User: An arginine stands out in a loop at this site on DNA polymerase V from Vibrio, and I have a nanobody (VHH) designed against it.

Target: MKLIPLKPHAGIVGFESYADEHKMLDLSLDDFVERPSSSFLAIINGNSMEGVGLFDGDPVLVDRSLDAKTGDIVVAVLNGELTVKIIDIENRLLISASPQYRPVVIDELDEFTVEGVCSFSLRMFRPSHLLAR

Starting binder: QLQLVESGGGLVQAGGSLRLSCTASGSAIEMGWFRQGPGKEREFVASIVLSVGYTYYADSVKGRFTISRDNAKNTLYLQMNSLKSEDTAVYYCAAWTGAGGTTDFDHWGKGTRVTVSS

Here is the predicted structure of the unmutated complex.
Amino acid sequence: MKLIPLKPHAGIVGFESYADEHKMLDLSLDDFVERPSSSFLAIINGNSMEGVGLFDGDPVLVDRSLDAKTGDIVVAVLNGELTVKIIDIENRLLISASPQYRPVVIDELDEFTVEGVCSFSLRMFRPSHLLAR
Amino acid sequence: QLQLVESGGGLVQAGGSLRLSCTASGSAIEMGWFRQGPGKEREFVASIVLSVGYTYYADSVKGRFTISRDNAKNTLYLQMNSLKSEDTAVYYCAAWTGAGGTTDFDHWGKGTRVTVSS
């Protein structure tokens, strides 16, 4: 896979000039997965995380080996319900990236587990049979 | 118990800028700004979750207003640019401390008046 930097201010530049400026990198999408054995894809459901660029139907890479830190986007289970939120460890909060959703307090009696830390997501602008159900 | 003191309000011409400040006497989980215009109900303007720095804005102020905080001074700021006559209001600093198990803002300042002349 080739990395092609798109320059701003295109000016009067020929098409051959852009082709000659192509960066030749031997990358696979799997190269962005640091720890494949502890990672999985989850599919975003809903609109509560749009403020961080996560939209309904987007796959997100989740790494189970990472310890969550305040400010991380996590996949978690709260009282049996799977959710994707920004975590605040010190204040025990799950924070949505949308003004329509107030922070959720994780109570001492709640059943709460972090399933993993999100590292990146993909946006499919065309449908993919790999993500279809 | 938590005291919130606003400052920086005043008279400004349309298209101008103004910066509001709010000094807090203690800690909060989230701090923000609300406003109440003449004959209108109080409405949300902007807020910040202090631990993570995530910010929220009302649609009417997105791109014109910026909320920020100086943790060392325990001071919340609202930078208001491209002001319009519709922005005329009393601006209130608010905080959510988590007291009582509610997620509503539970502490309020006395407000600072902003008047935008056409």

That arginine is target R102, numbering each chain sequentially rather than by an antibody scheme. What does the binder mutation T103S do?

Advisor: The structures and binding effects I describe, however plausible, are computed rather than measured. Each mutant is compared with the baseline, the best design so far.

Binder T103 hydrogen-bonds through its backbone to target R102. With serine, predicted binding is essentially unchanged, so the start remains the baseline. The bond persists, presumably because it needs no particular side chain.

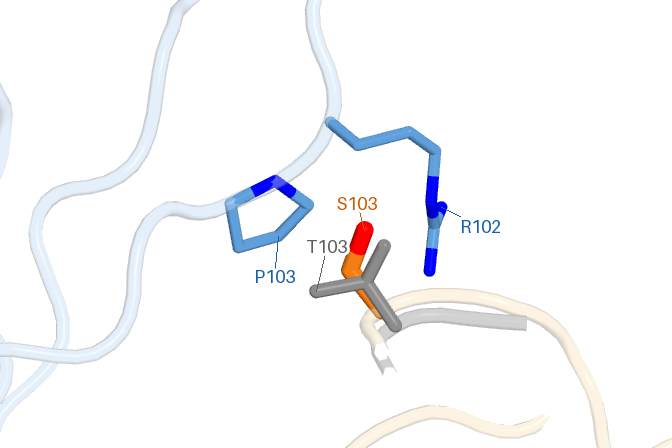
T103S is shown with the old side chain in gray, the new one in orange, and target R102 and P103 in blue. Dashes in these pictures mark polar contacts in a single prediction; the discussion ignores those that don't recur across predictions.

User: What about W96Y?

Advisor: Binder W96 rests against target L93, P103 and V105. Predicted binding is improved, and Y96 enters the baseline. Tyrosine lies against target R102 and P103 and hydrogen-bonds to the latter's backbone. Binder I29 gains contact with target L93 and P103, and binder E30 with R102, while binder T103 loses its bond. The smaller ring may let its neighbors settle closer.

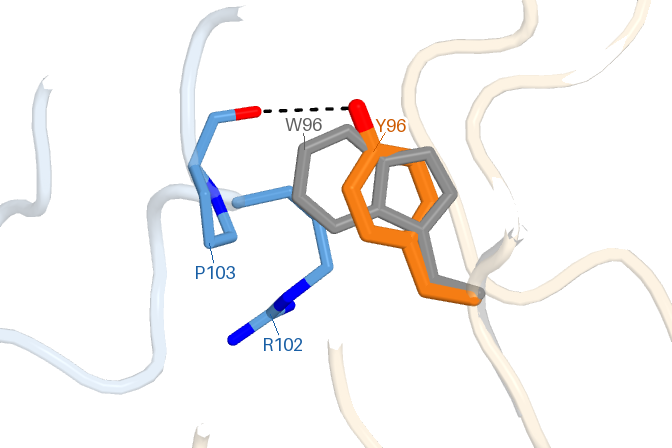
W96Y appears beside target R102 and P103, with the old binder laid onto the new pose.

User: And G98A together with D104E?

Advisor: Binder G98 has no lasting target contact, and D104 only grazes target R102. Computed binding goes up, so both mutations are carried forward. A98 just brushes target V105, and E104 still only grazes R102. Such faint contacts don't explain the gain, and neither mutation can be credited alone.

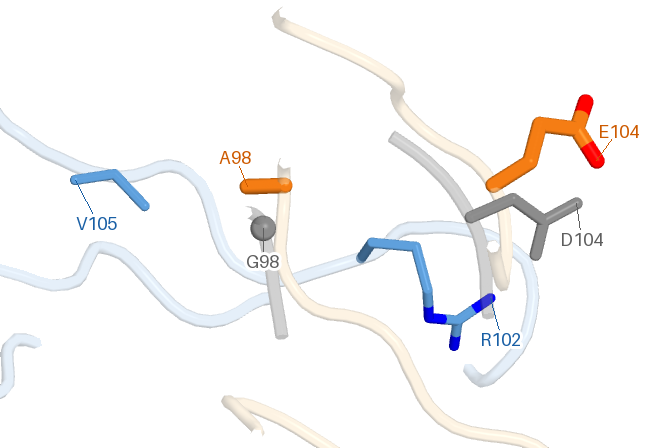
D104E and G98A are shown with target R102 and V105.

User: How does Y56Q fare?

Advisor: Binder Y56 covers target A97, S98 and P99 and hydrogen-bonds to the S96 backbone. Predicted binding stays about level, and the baseline keeps tyrosine. Glutamine still touches S98 and P99 and bonds to the S98 backbone instead, which may compensate.

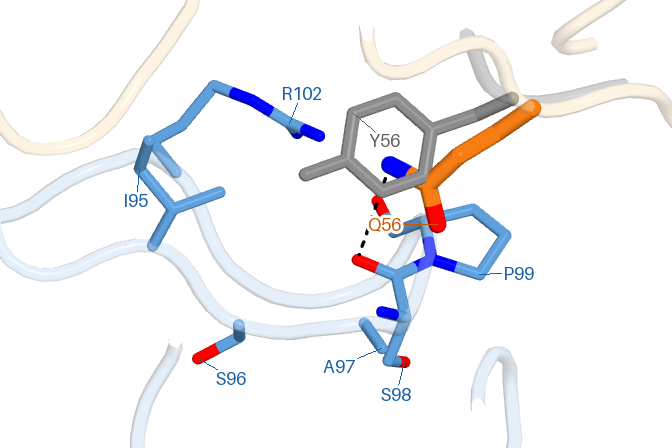
Y56Q is shown with target I95 through P99 and R102.

User: What happens with E104Y?

Advisor: Binder E104 makes only glancing contact with target R102. The predicted effect is strongly negative, and the mutant cannot be placed reliably on the target. An acid near the arginine may be useful, or the ring may be too bulky, but the contacts don't settle it.

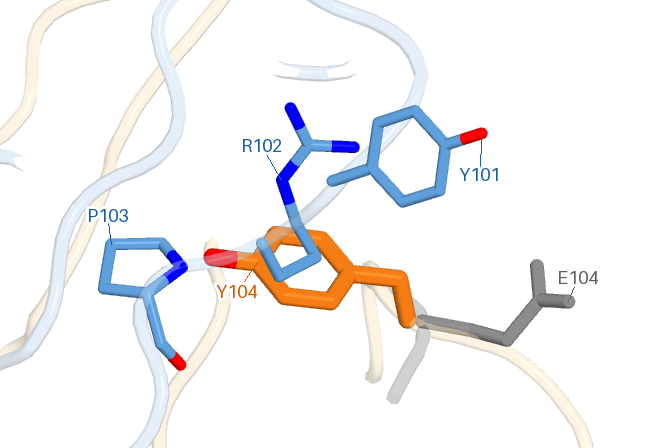
E104Y is laid onto the baseline's pose near target Y101, R102 and P103.

User: Suppose E30I is paired with Y56T?

Advisor: Binder E30 lies against target R102 and forms a salt bridge with it, while binder Y56 holds the target's S96 to P99 stretch. This mutant is expected to be a much weaker binder. No dependable pose emerges. Losing the charge pair is a plausible cause, though the two mutations aren't separated.

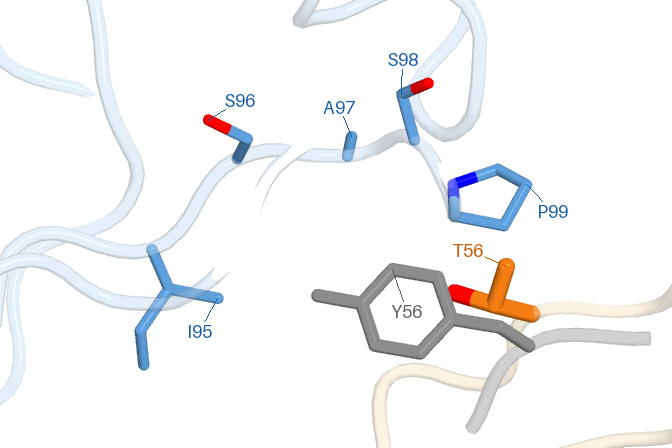
Y56T is shown beside target I95 through P99.

User: What about I29L with E30D?

Advisor: Binder I29 sits on target L93 and P103, and binder E30 pairs with target R102. Computed binding goes down sharply, leaving the pose uncertain. Aspartate keeps the charge but may lack the reach, or leucine's different branching may fit poorly.

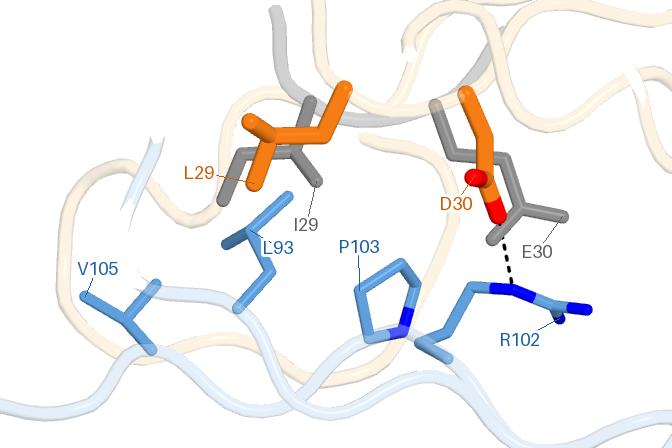
I29L and E30D appear with target L93, R102, P103 and V105.

User: And E30I with V49F?

Advisor: Binder E30 supplies the salt bridge to target R102, and binder V49 touches target I95 and P103. Predicted binding is greatly reduced, with no trustworthy pose to inspect. Isoleucine cannot pair with arginine, and phenylalanine may crowd the valine's space; either or both could be responsible.

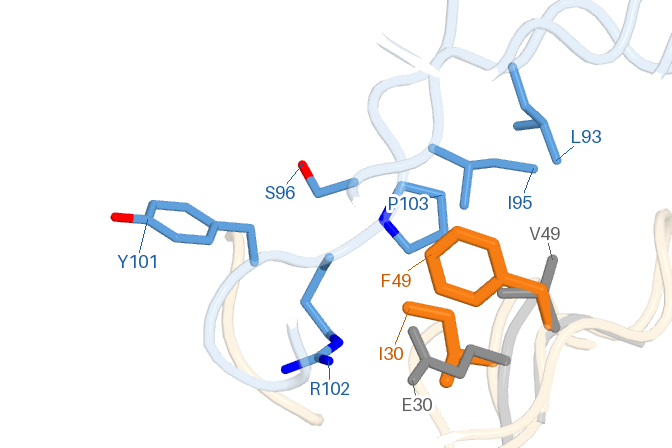
V49F and E30I are laid onto the baseline's pose near target residues including I95, R102 and P103.

User: What does I29G do alone?

Advisor: It removes the side chain resting on target L93 and P103. The mutant is expected to be a weaker binder. G29 scarcely reaches target N91, and the pose shifts. Binder Y56 and A98 find new contacts, but binder E30, F44 and V49 lose their packing against target R102, P99 and P103, respectively. Isoleucine probably helps seat the binder on this hydrophobic patch.

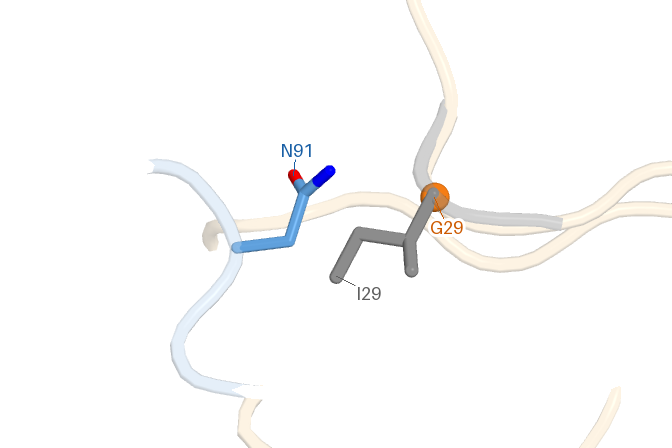
I29G appears near target N91, with the old binder laid onto the new pose.

User: And E30T alone?

Advisor: Binder E30 offers target R102 both packing and an opposite charge. With threonine, computed binding goes down steeply. T30 has no stable target contact, the pose moves, and binder I29, V49 and V52 each lose a contact. This isolates position 30 and suggests that its long, acidic side chain anchors the interface.

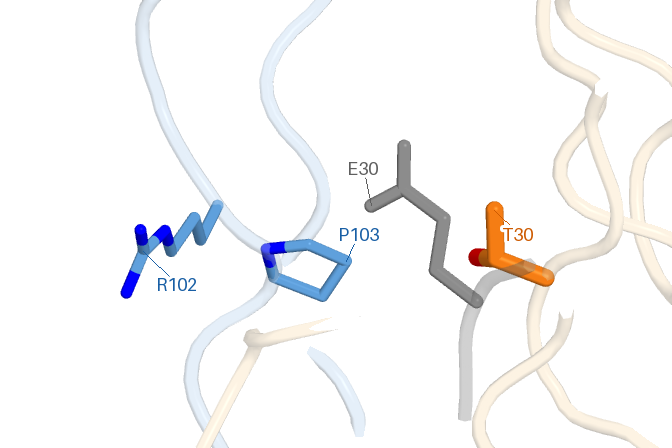
E30T is shown with target R102 and P103.

User: How about V52I?

Advisor: In the baseline, binder V52 leans on target D88. The predicted effect is positive, and I52 is carried forward. It keeps that contact and also reaches target I95, so the extra carbon probably fills space over the target's strands.

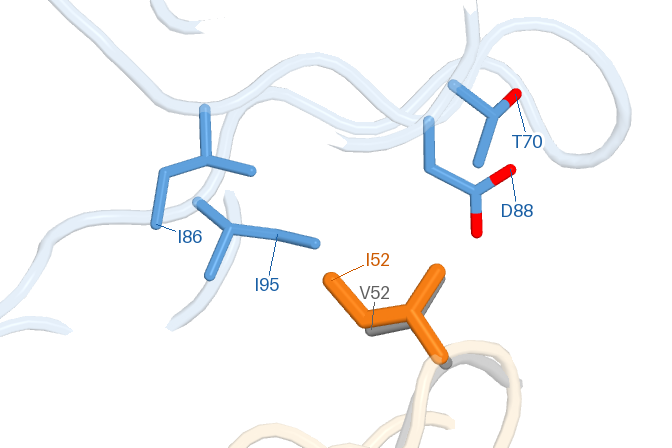
V52I appears among target T70, I86, D88 and I95.

User: What does Y96W do in this baseline?

Advisor: Binder Y96 contacts target R102 and P103, with a hydrogen bond to the P103 backbone. Predicted binding is reduced by a wide margin. Tryptophan touches target P103 and V105, and binder Y54 and T103 gain hydrogen bonds. However, binder I29, E30 and I52 no longer nestle against target P103, R102 and D88, respectively. The larger ring seems to disturb the surrounding fit.

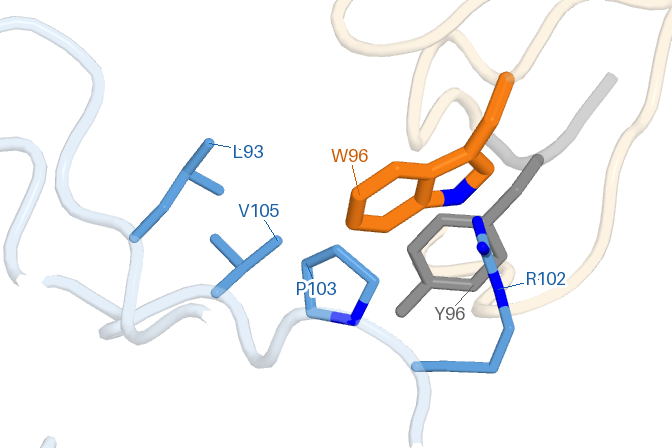
Y96W is shown with target L93, R102, P103 and V105.

User: What about V49N plus F105L?

Advisor: Binder V49 meets target I95, and binder F105 lies against target R102. Together the mutations have a large negative predicted effect. N49 hardly touches I95, while L105 keeps contact with R102. Despite new contacts elsewhere, binder I29 leaves target L93 and P103, and binder E30 loses its packing on R102. A polar amide may suit I95 poorly, but the leucine could also contribute.

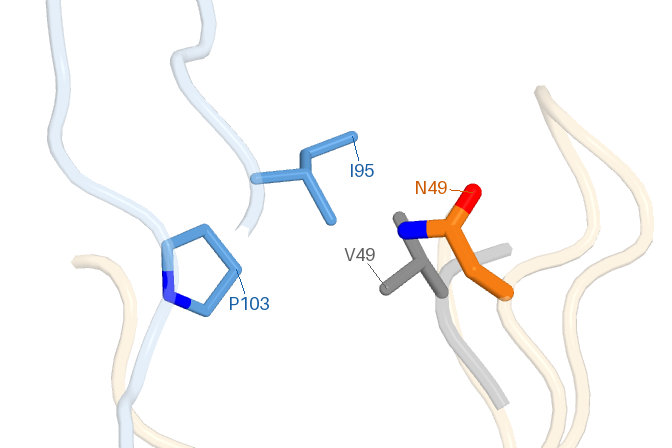
V49N is shown beside target I95 and P103.

User: And Y56W with F105Y?

Advisor: Binder Y56 bonds to the target's S96 backbone and covers A97 to P99, while binder F105 flanks target R102. Computed binding goes down. Both new rings keep their packing, but W56 lacks the hydrogen bond. Added bulk at either position might matter; the contacts give no clear explanation.

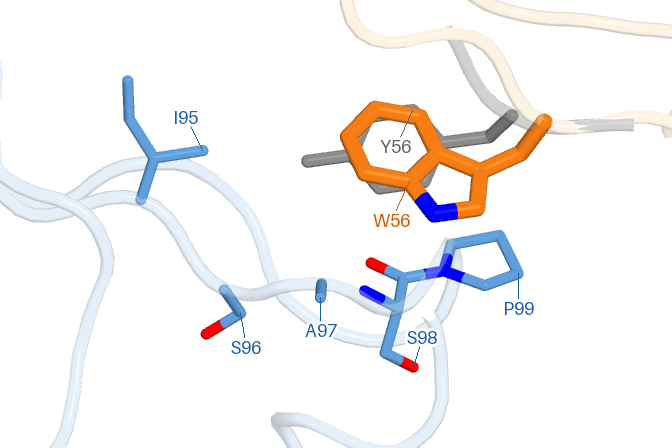
Y56W appears alongside target I95 through P99.

User: How does Y56N compare?

Advisor: It replaces the same tyrosine along target S96 to P99. Predicted binding is about unchanged, so the baseline stands. N56 touches only target P99, and binder Y54 loses contact with target V52. Apparently neither the ring nor its hydrogen bond is essential here.

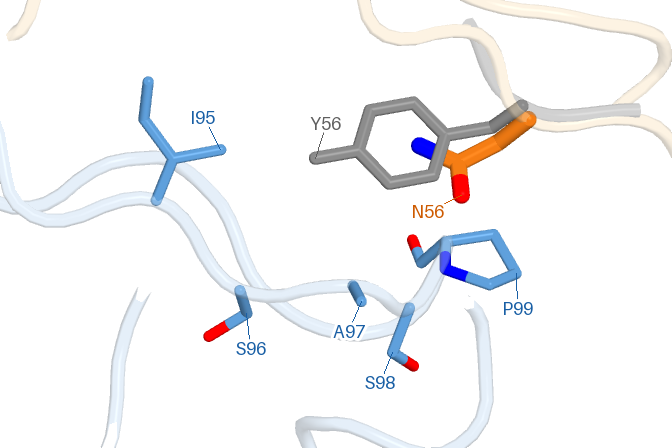
Y56N is shown with target I95 through P99.

User: What about Y96F?

Advisor: Binder Y96 rests on target R102 and P103 and bonds to the P103 backbone. The predicted effect is roughly neutral, and tyrosine stays. Phenylalanine keeps both packing contacts without the bond, suggesting that ring size and fit matter more than the hydroxyl.

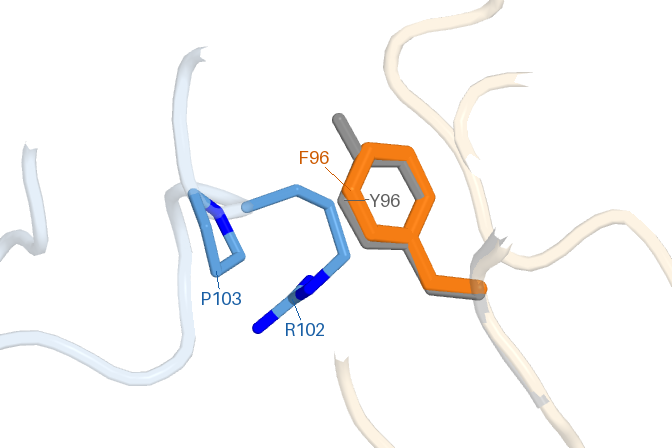
Y96F appears beside target R102 and P103.

User: Which design is best overall?

Advisor: The one carrying V52I, W96Y, G98A and D104E. It is expected to be a much stronger binder than the start, and its interface is modelled with confidence.

Final binder: QLQLVESGGGLVQAGGSLRLSCTASGSAIEMGWFRQGPGKEREFVASIVLSIGYTYYADSVKGRFTISRDNAKNTLYLQMNSLKSEDTAVYYCAAYTAAGGTTEFDHWGKGTRVTVSS

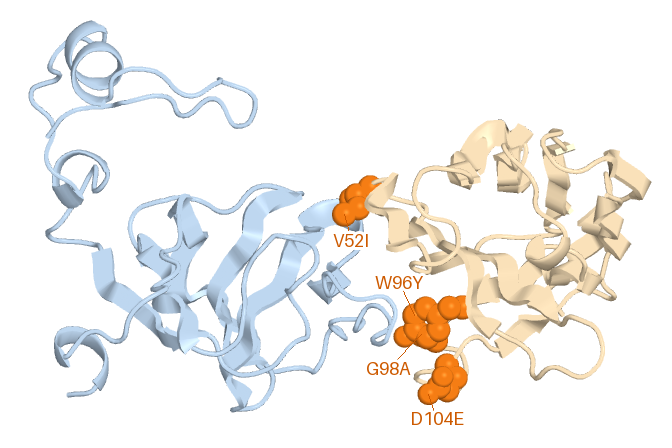
The whole complex shows the target in pale blue, the binder in pale orange, and the side chains changed from the start as orange spheres.

User: So what does this target want from a binder?

Advisor: The predictions favor surrounding target R102 and P103, with glutamate at binder position 30 for the salt bridge and tyrosine or phenylalanine at 96. Binder F105 also flanks the arginine. They favor branched hydrophobic side chains nearby: binder I29 on target L93 and P103, and binder V49 and I52 on target I95. Binder A98 and E104 are favored as a pair, while position 56 accepts tyrosine, glutamine or asparagine. Binder F44, S51 and Y54 also make contact, but their alternatives are untested.

The predictions argue against threonine at binder position 30, glycine at 29, tryptophan at 96 and tyrosine at 104. Every mutant replacing E30 or V49 fares much worse, although the evidence on V49 comes only from paired mutations.